The binder covers a patch on a cupin type-2 domain-containing protein from Shewanella, made of the target's N-terminal segment, neighbouring strands and a short helix.

Target sequence: MTTTKIIKVDDVCWESWQHSEQYTSQQKHIGDAAGCEKIGVTMERLAPGKFSTVAHYHTKEEEHLYALEGRATLLIDGESHPFEKGDYICFKADTAIAHTLRNDSDKEFVFLVIGNRDKHDVVVYPENNKVLVRAIDEIYAKRPTNYWDADTQES

The starting design is an 88-residue minibinder: MSLQELYEILEVINEILKEIVSESLLEWKATGSEYWRKRFGLAYHARYVTRKIMNMISEGEYEEADLIENVEELIELLEELIEHIASR

The predicted pose of the binder on its target:
């Protein structure tokens, strides 16, 4: 039985995700609907005033954004850049360029998020001072230290 | 098994998958866990196929071979999902 079939995106269900009032989106996980394993393909829509996710960057996963409809503000290391229908950007892995989207317009913003899945990825959240270490499936507070430091608690 | 009986079974499967999708999405987003991501992916794929079969039956415009192919795919996805859940 083959898994190579045309997916009708209109038939894929929207899933709502809300971390907070500011971090709310609706998503169609169209790659997952087709059984794709190595690359994630997600269509997202943001209502006015919402952020897509917490600002982050990846060490192994490459992230591609393509704007399908409307306009938003792309925050790249905190700097604002217009990002609108037809625009594309790639956040290459291991470049430490944190990014997020905010819909500053008065209309819905729709975009694709495409990225590879890598079990050795580390996701860094500079504004929240957290790091996700994929290989051990844990999130830590990001506290750089030296190899030879004693067991001295930071304060 | 009649088409009506199949449709009723698919309705139950769809509701179960909806709950699995919702739980696995929440856990995946909260933890970043590859285990929860894979559970989500399998459940999400299975739900898409479930709903596709339900639409085929309700609209009445399908080839029998296509219906059978999709049911077989759904069975494989459900088996894989159950195995993944059991591997925890």
């Amino acid at each position: 039985m083959t898994t190579t079939k045309i997916i009708k995106v209109d038939d894929v269900c929207w899933e709502s995700w809300q971390h907070s009032e500011q971090y709310t989106s609706q998503q169609k996980h169209i790659g997952d609907a087709a059984g794709c394993e190595k690359i994630g393909v997600t269509m997202e829509r943001l209502a006015p005033g919402k952020f897509s996710t917490v600002a982050h960057y990846h060490t192994k996963e490459e992230e591609h954004l393509y704007a399908l409809e409307g306009r938003a503000t792309l925050l790249i290391d905190g700097e604002s850049h217009p990002f609108e229908k037809g625009d594309y950007i790639c956040f290459k892995a291991d470049t430490a360029i944190a990014h997020t989207l905010r819909n500053d317009s008065d209309k819905e913003f729709v975009f694709l998020v495409i990225g590879n899945r890598d079990k050795h990825d580390v996701v860094v959240y500079p504004e929240n001072n957290k790091v996700l270490v994929r290989a051990i499936d844990e999130i830590y507070a990001k506290r750089p230290t030296n190899y030879w430091d004693a067991d001295t608690q930071e304060s | 098994m009649s088409l009506q009986e199949l449709y009723e079974i698919l309705e139950v499967i769809n509701e179960i998958l909806k709950e699995i999708v919702s739980e696995s999405l929440l856990e995946w987003k909260a933890t970043g866990s590859e285990y929860w991501r894979k559970r989500f992916g399998l459940a999400y794929h299975a739900r898409y196929v479930t709903r596709k079969i339900m639409n085929m039956i309700s609209e009445g415009e399908y080839e029998e071979a296509d219906l059978i192919e999709n049911v077989e795919e759904l069975i494989e996805l459900l088996e894989e999902l159950i195995e993944h859940i059991a591997s925890r």

Its second helix lies across target V12, E15, H29 and D32 to G35, flanked by helix 1 near target W17 and helix 3 near target K5. All structures and binding outcomes here are computational estimates, and none has been measured. Each design is compared with the template, the best design so far.

## An arginine and a tyrosine

What does R37D/Y44S do? Binder R37 lies against the like-charged target R117. Binder Y44 touches target V12, E15, H29, D32 and A33 and hydrogen-bonds to the backbone of C13 and H29.

Predicted binding is far weaker, and no reliable pose emerges. Serine cannot fill the ring's space, which probably outweighs any relief of repulsion, though the edits are not separated.

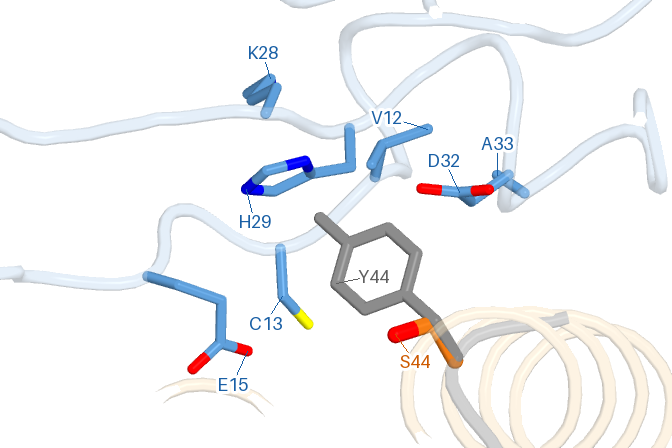
Y44S, laid onto the template's pose near target V12, E15 and H29, with the old side chain gray, the new one orange and target residues blue. Here and below, any dashes link polar atoms that lie close in one sampled model; only those that persist from model to model count as bonds in the text.

## Along helix 2

How does E34V/G41N/H45R fare? Binder E34 makes a backbone hydrogen bond with target D137, G41 grazes target D32, and H45 rests on target A33, A34 and G35.

It ranks far lower, with its placement uncertain. Asparagine or arginine may be too bulky where the helix runs close to the target.

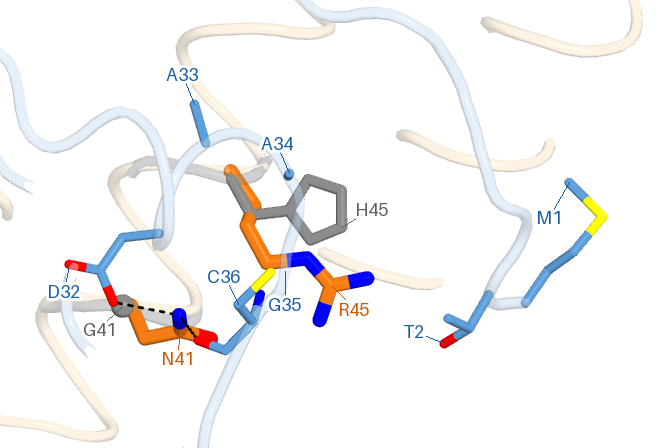
H45R and G41N beside target D32, A33, A34 and G35.

## Around target E15

What follows from V21Y/R47M? Binder V21 touches target E15, and binder R47 forms a salt bridge with it.

Predicted affinity is much lower, and the complex cannot be modelled with confidence. Either the lost charge pair or crowding by tyrosine could be responsible.

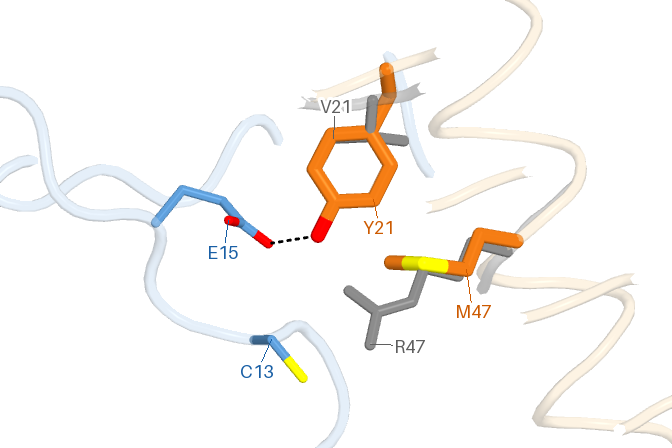
V21Y and R47M near target C13 and E15.

## Two glutamates

And E69D/E72S? Binder E69 pairs with target K5, while E72 has no lasting contact.

Predicted binding is essentially unchanged. D69 keeps the salt bridge and S72 stays clear, so a shorter acid appears to suffice.

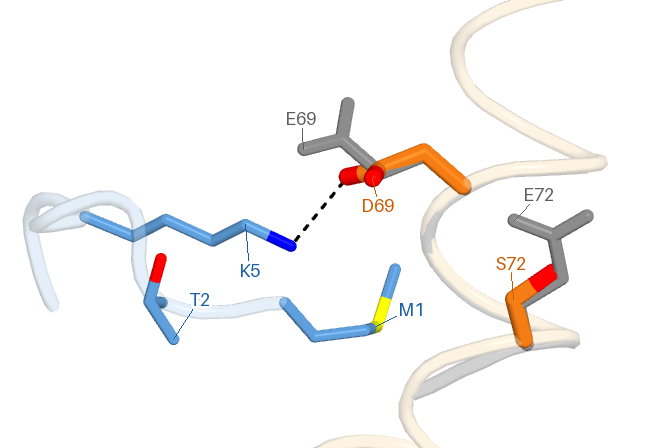
E69D and E72S near target M1, T2 and K5.

## Two rings on helix 2

Where does F40W/H45R rank? Binder F40 leans on target H29, and H45 covers target A33 to G35.

It ranks far lower and has no dependable pose. H45R now appears in two large drops, suggesting that a long cation fits poorly against these small residues, although it is never tested alone.

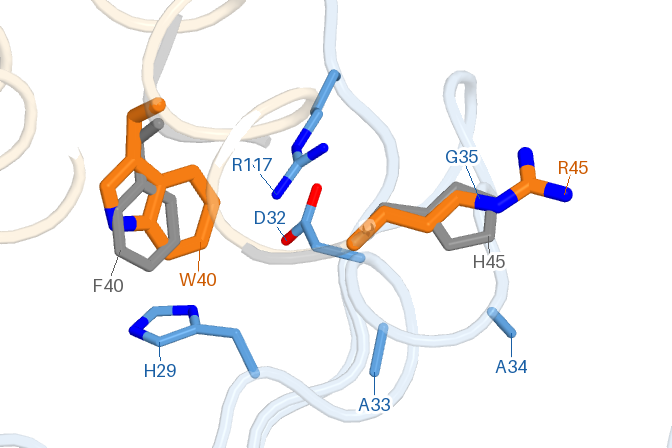
H45R and F40W near target H29, D32 and A33 to G35.

## Glycine, tyrosine and glutamate

What about G41N/Y48W/E73L? Binder G41 skims target D32, and E73 pairs with target K5. Binder Y48 sits against target I7, D11, V12 and A33, hydrogen-bonding to the K8 backbone.

Predicted binding is greatly reduced, leaving the pose unresolved. Tryptophan is larger and lacks tyrosine's hydroxyl, but G41N is a repeat suspect too.

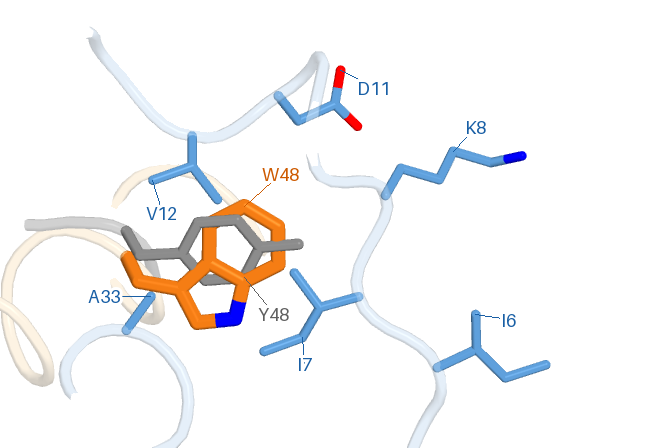
Y48W among target I7, K8, D11, V12 and A33.

## Near target H29 and K5

How does the interface respond to F40Q/E69S/E73L? Binder F40 touches target H29, and both glutamates form salt bridges with target K5.

The ranking holds about level. Q40 hydrogen-bonds to target D32, while S69 only brushes target K5 and L73 target M1. Binder W28 loses target H29, and Y44 loses target E15. The salt bridges seem dispensable, unless the new hydrogen bond compensates.

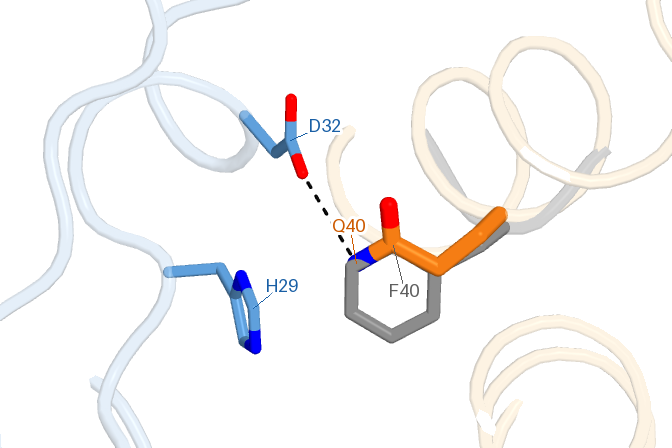
F40Q beside target H29 and D32.

## The start of helix 2

What comes of Y35D/F40M? Binder Y35 scarcely reaches target D137, and F40 meets target H29.

Predicted affinity stays much the same. D35 remains marginal and M40 keeps the H29 contact, though binder W28 loses its own. Position 40 apparently does not need a ring.

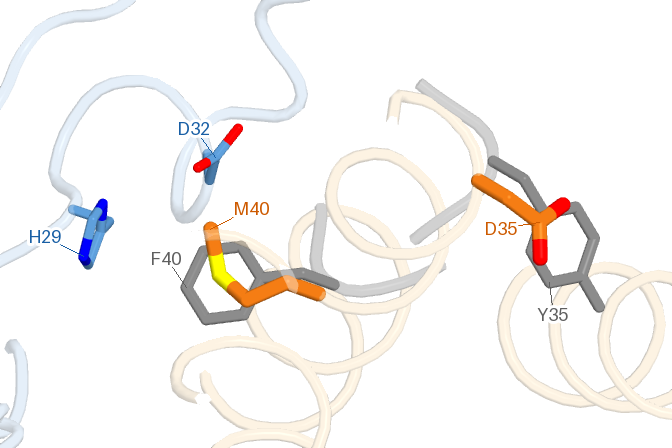
F40M and Y35D, with target H29 and D32.

## Positions 44 and 69

What happens with Y44R/E69A? Binder Y44 spans target V12, E15, H29, D32 and A33, and E69 pairs with target K5.

Predicted binding is much weaker, with no trustworthy pose. Serine was tolerated at 69, so losing the tyrosine is the likelier cause.

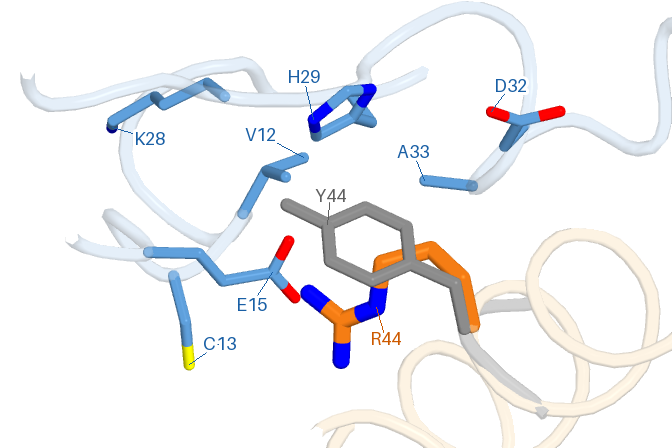
Y44R amid target V12, E15, H29, D32 and A33.

## Two positive charges

How does K29Q/R47I compare? Binder K29 lies along target W17, and R47 pairs with target E15.

This design ranks far lower and cannot be placed reliably. Both designs lacking R47 drop sharply, hinting that its charge helps, but each carries another edit.

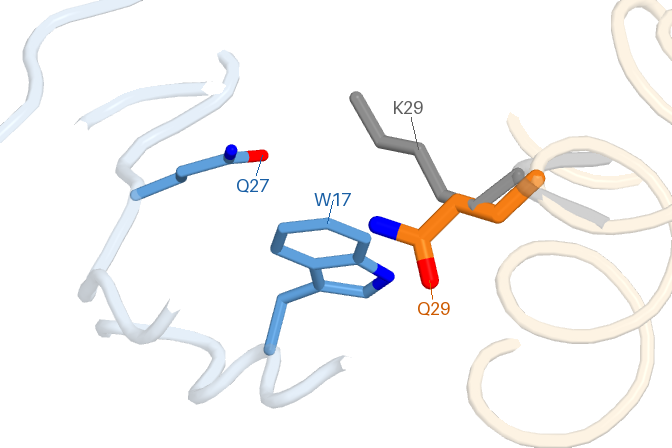
K29Q, laid onto the template's pose, beside target W17 and Q27.

## Positions 34 and 73

What is the effect of E34D/E73L? Binder E34 has its backbone hydrogen bond with target D137, and E73 its salt bridge with target K5.

Predicted binding is about unchanged. D34 preserves the bond, and L73 makes no persistent contact. The original salt bridge again seems to contribute little.

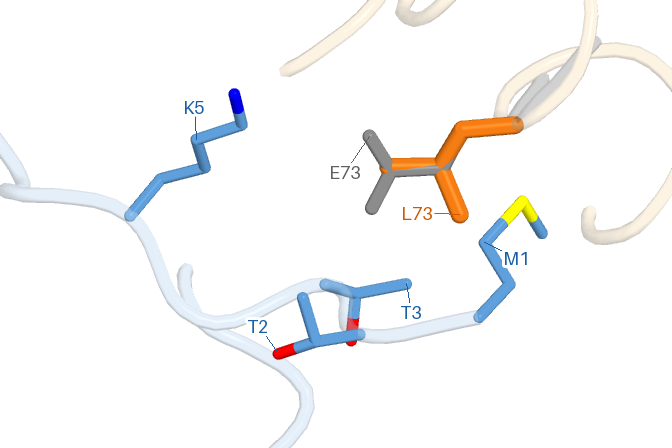
E73L near target M1, T2, T3 and K5.

## Positions 41 and 73

Where does G41A/E73D land? Binder G41 just reaches target D32, and E73 pairs with target K5.

Predicted binding is stronger, and this becomes the template. A41 settles against target D32. D73 keeps the salt bridge, touches target T2 and hydrogen-bonds to target T3, including its backbone. Binder L25, H45 and E69 gain contacts with target E15, T2 and T3, respectively. A methyl group may fill a small gap while the shorter acid secures the target's N-terminus; their shares are unknown.

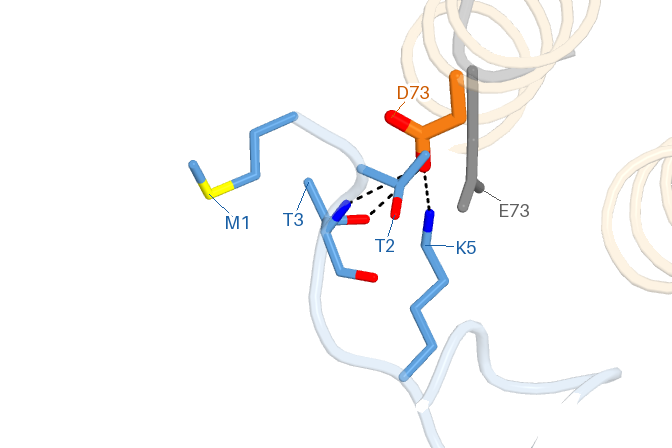
E73D with target M1, T2, T3 and K5.

## Helix 1 and its loop

What does L25F/G32Y bring? Binder L25 touches target E15, while loop residue G32 hovers at target L132, R134 and D137.

Predicted affinity is higher, so both edits join the template. F25 extends across target E15, S16, W17 and Q27, whereas Y32 stays peripheral. The broad ring covering these strands is the more plausible source of the gain.

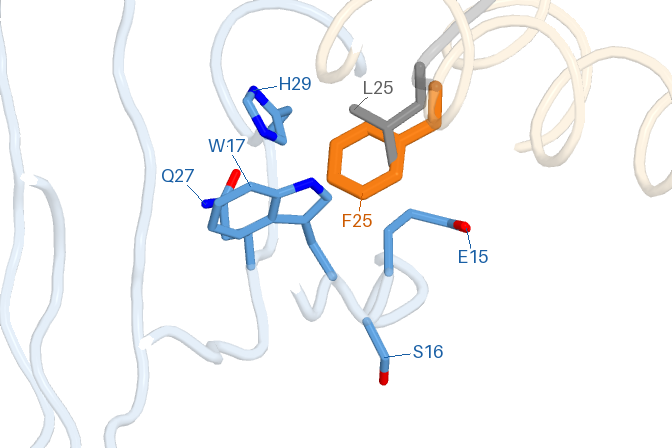
L25F against target E15, S16, W17 and Q27.

## Away from the interface

And L10A/V12E/H84Y? None of these three binder residues has a steady contact with the target.

The design ranks higher, and all three edits are carried forward. The new side chains also stay clear of the target, so contacts do not explain the result.

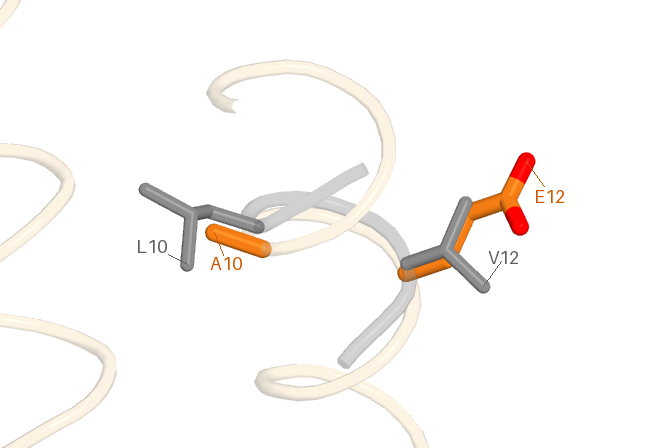
L10A and V12E on the binder, with no target residue near enough to draw.

## Three arginines

How does F25R/Y44R/K52R perform? Binder F25 covers target E15 to W17 and Q27, Y44 sits between target V12, E15, H29, D32 and A33, and K52 grazes target K5 and I6.

Predicted binding is sharply reduced. Yet R25 pairs with target E15 and touches W17, while R44 pairs with target E15 and D32 and hydrogen-bonds to H29. R52 makes no lasting contact. Position 44 loses target V12, A33 and the C13 backbone, and contacts shift along helix 1 and its loop. Exposed salt bridges probably cannot replace well-fitted rings.

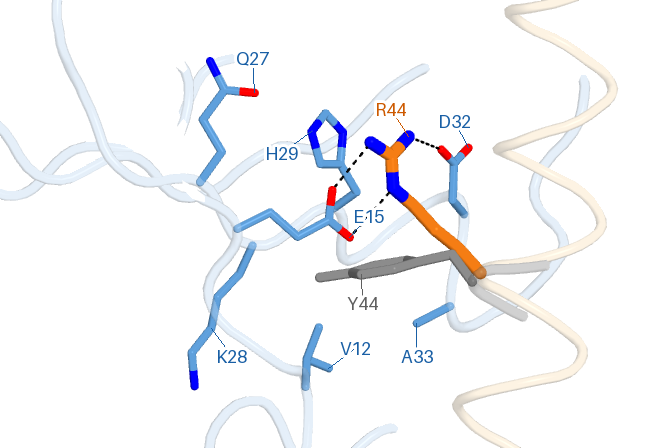
Y44R near target V12, E15, H29, D32 and A33.

## Positions 29 and 76

What does K29Y/E76D change? Binder K29 touches target W17 and hydrogen-bonds to Q27. Binder E76 touches target M1 and hydrogen-bonds to its backbone.

Predicted affinity is lower. Y29 keeps both of lysine's contacts, but D76 hardly reaches target M1. The shorter acid may be the cause, though a cost from tyrosine cannot be excluded.

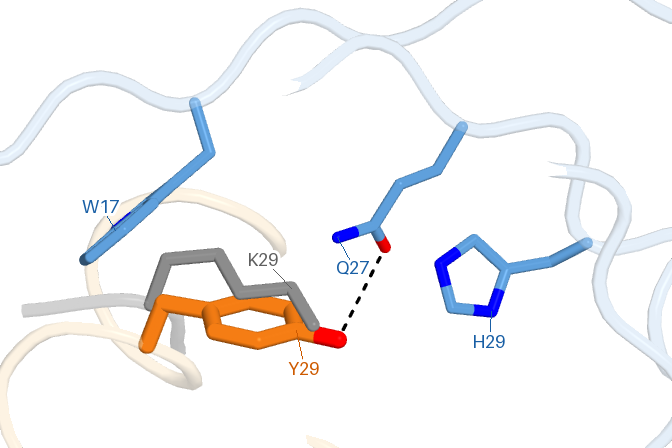
K29Y beside target W17, Q27 and H29.

## Positions 25 and 41

What results from F25L/A41V? Binder F25 lies over target E15, S16, W17 and Q27, and A41 against target D32.

It ranks far lower, without a credible pose. An earlier template was modelled well with L25, so branched valine crowding target D32 is the stronger suspect.

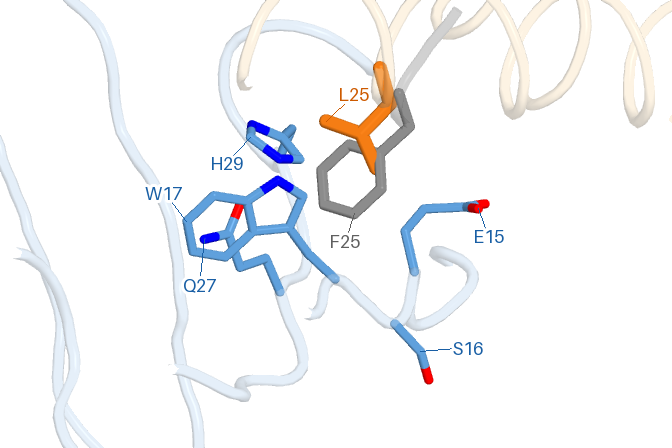
F25L near target E15, S16, W17 and Q27.

## What the target asks of a binder

The best design carries L10A/V12E/L25F/G32Y/G41A/E73D/H84Y and ranks far above the start, with a confidently predicted interface.

Final sequence: MSLQELYEIAEEINEILKEIVSESFLEWKATYSEYWRKRFALAYHARYVTRKIMNMISEGEYEEADLIENVEDLIELLEELIEYIASR

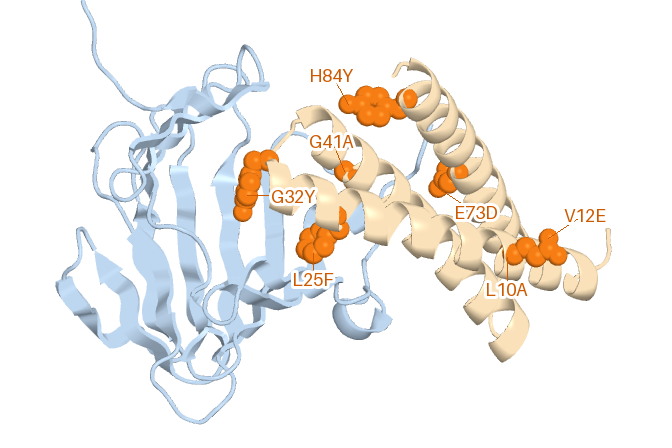
The final complex, with the target pale blue, the binder pale orange and side chains that differ from the start as orange spheres.

Since edits always came in groups, preferences at single positions are inferences. The predictions favor a second helix that fits closely: binder Y44 and Y48 combine ring contacts with hydrogen bonds to the target's backbone, H45 covers target A33 to G35, and a small alanine at 41 faces target D32. They also favor phenylalanine at 25 across the target's strands, aspartate at 73 for target T3 and K5, and glutamate at 76, long enough to reach target M1. Binder K29 and R47 are prudent to keep, although R47's salt bridge is not among the final contacts. Positions 40 and 69 are more forgiving.

The predictions disfavor asparagine or valine at 41, serine at 44, tryptophan at 48, and arginine in place of the rings at 25, 44 and 45, even where it can pair with the target's acids.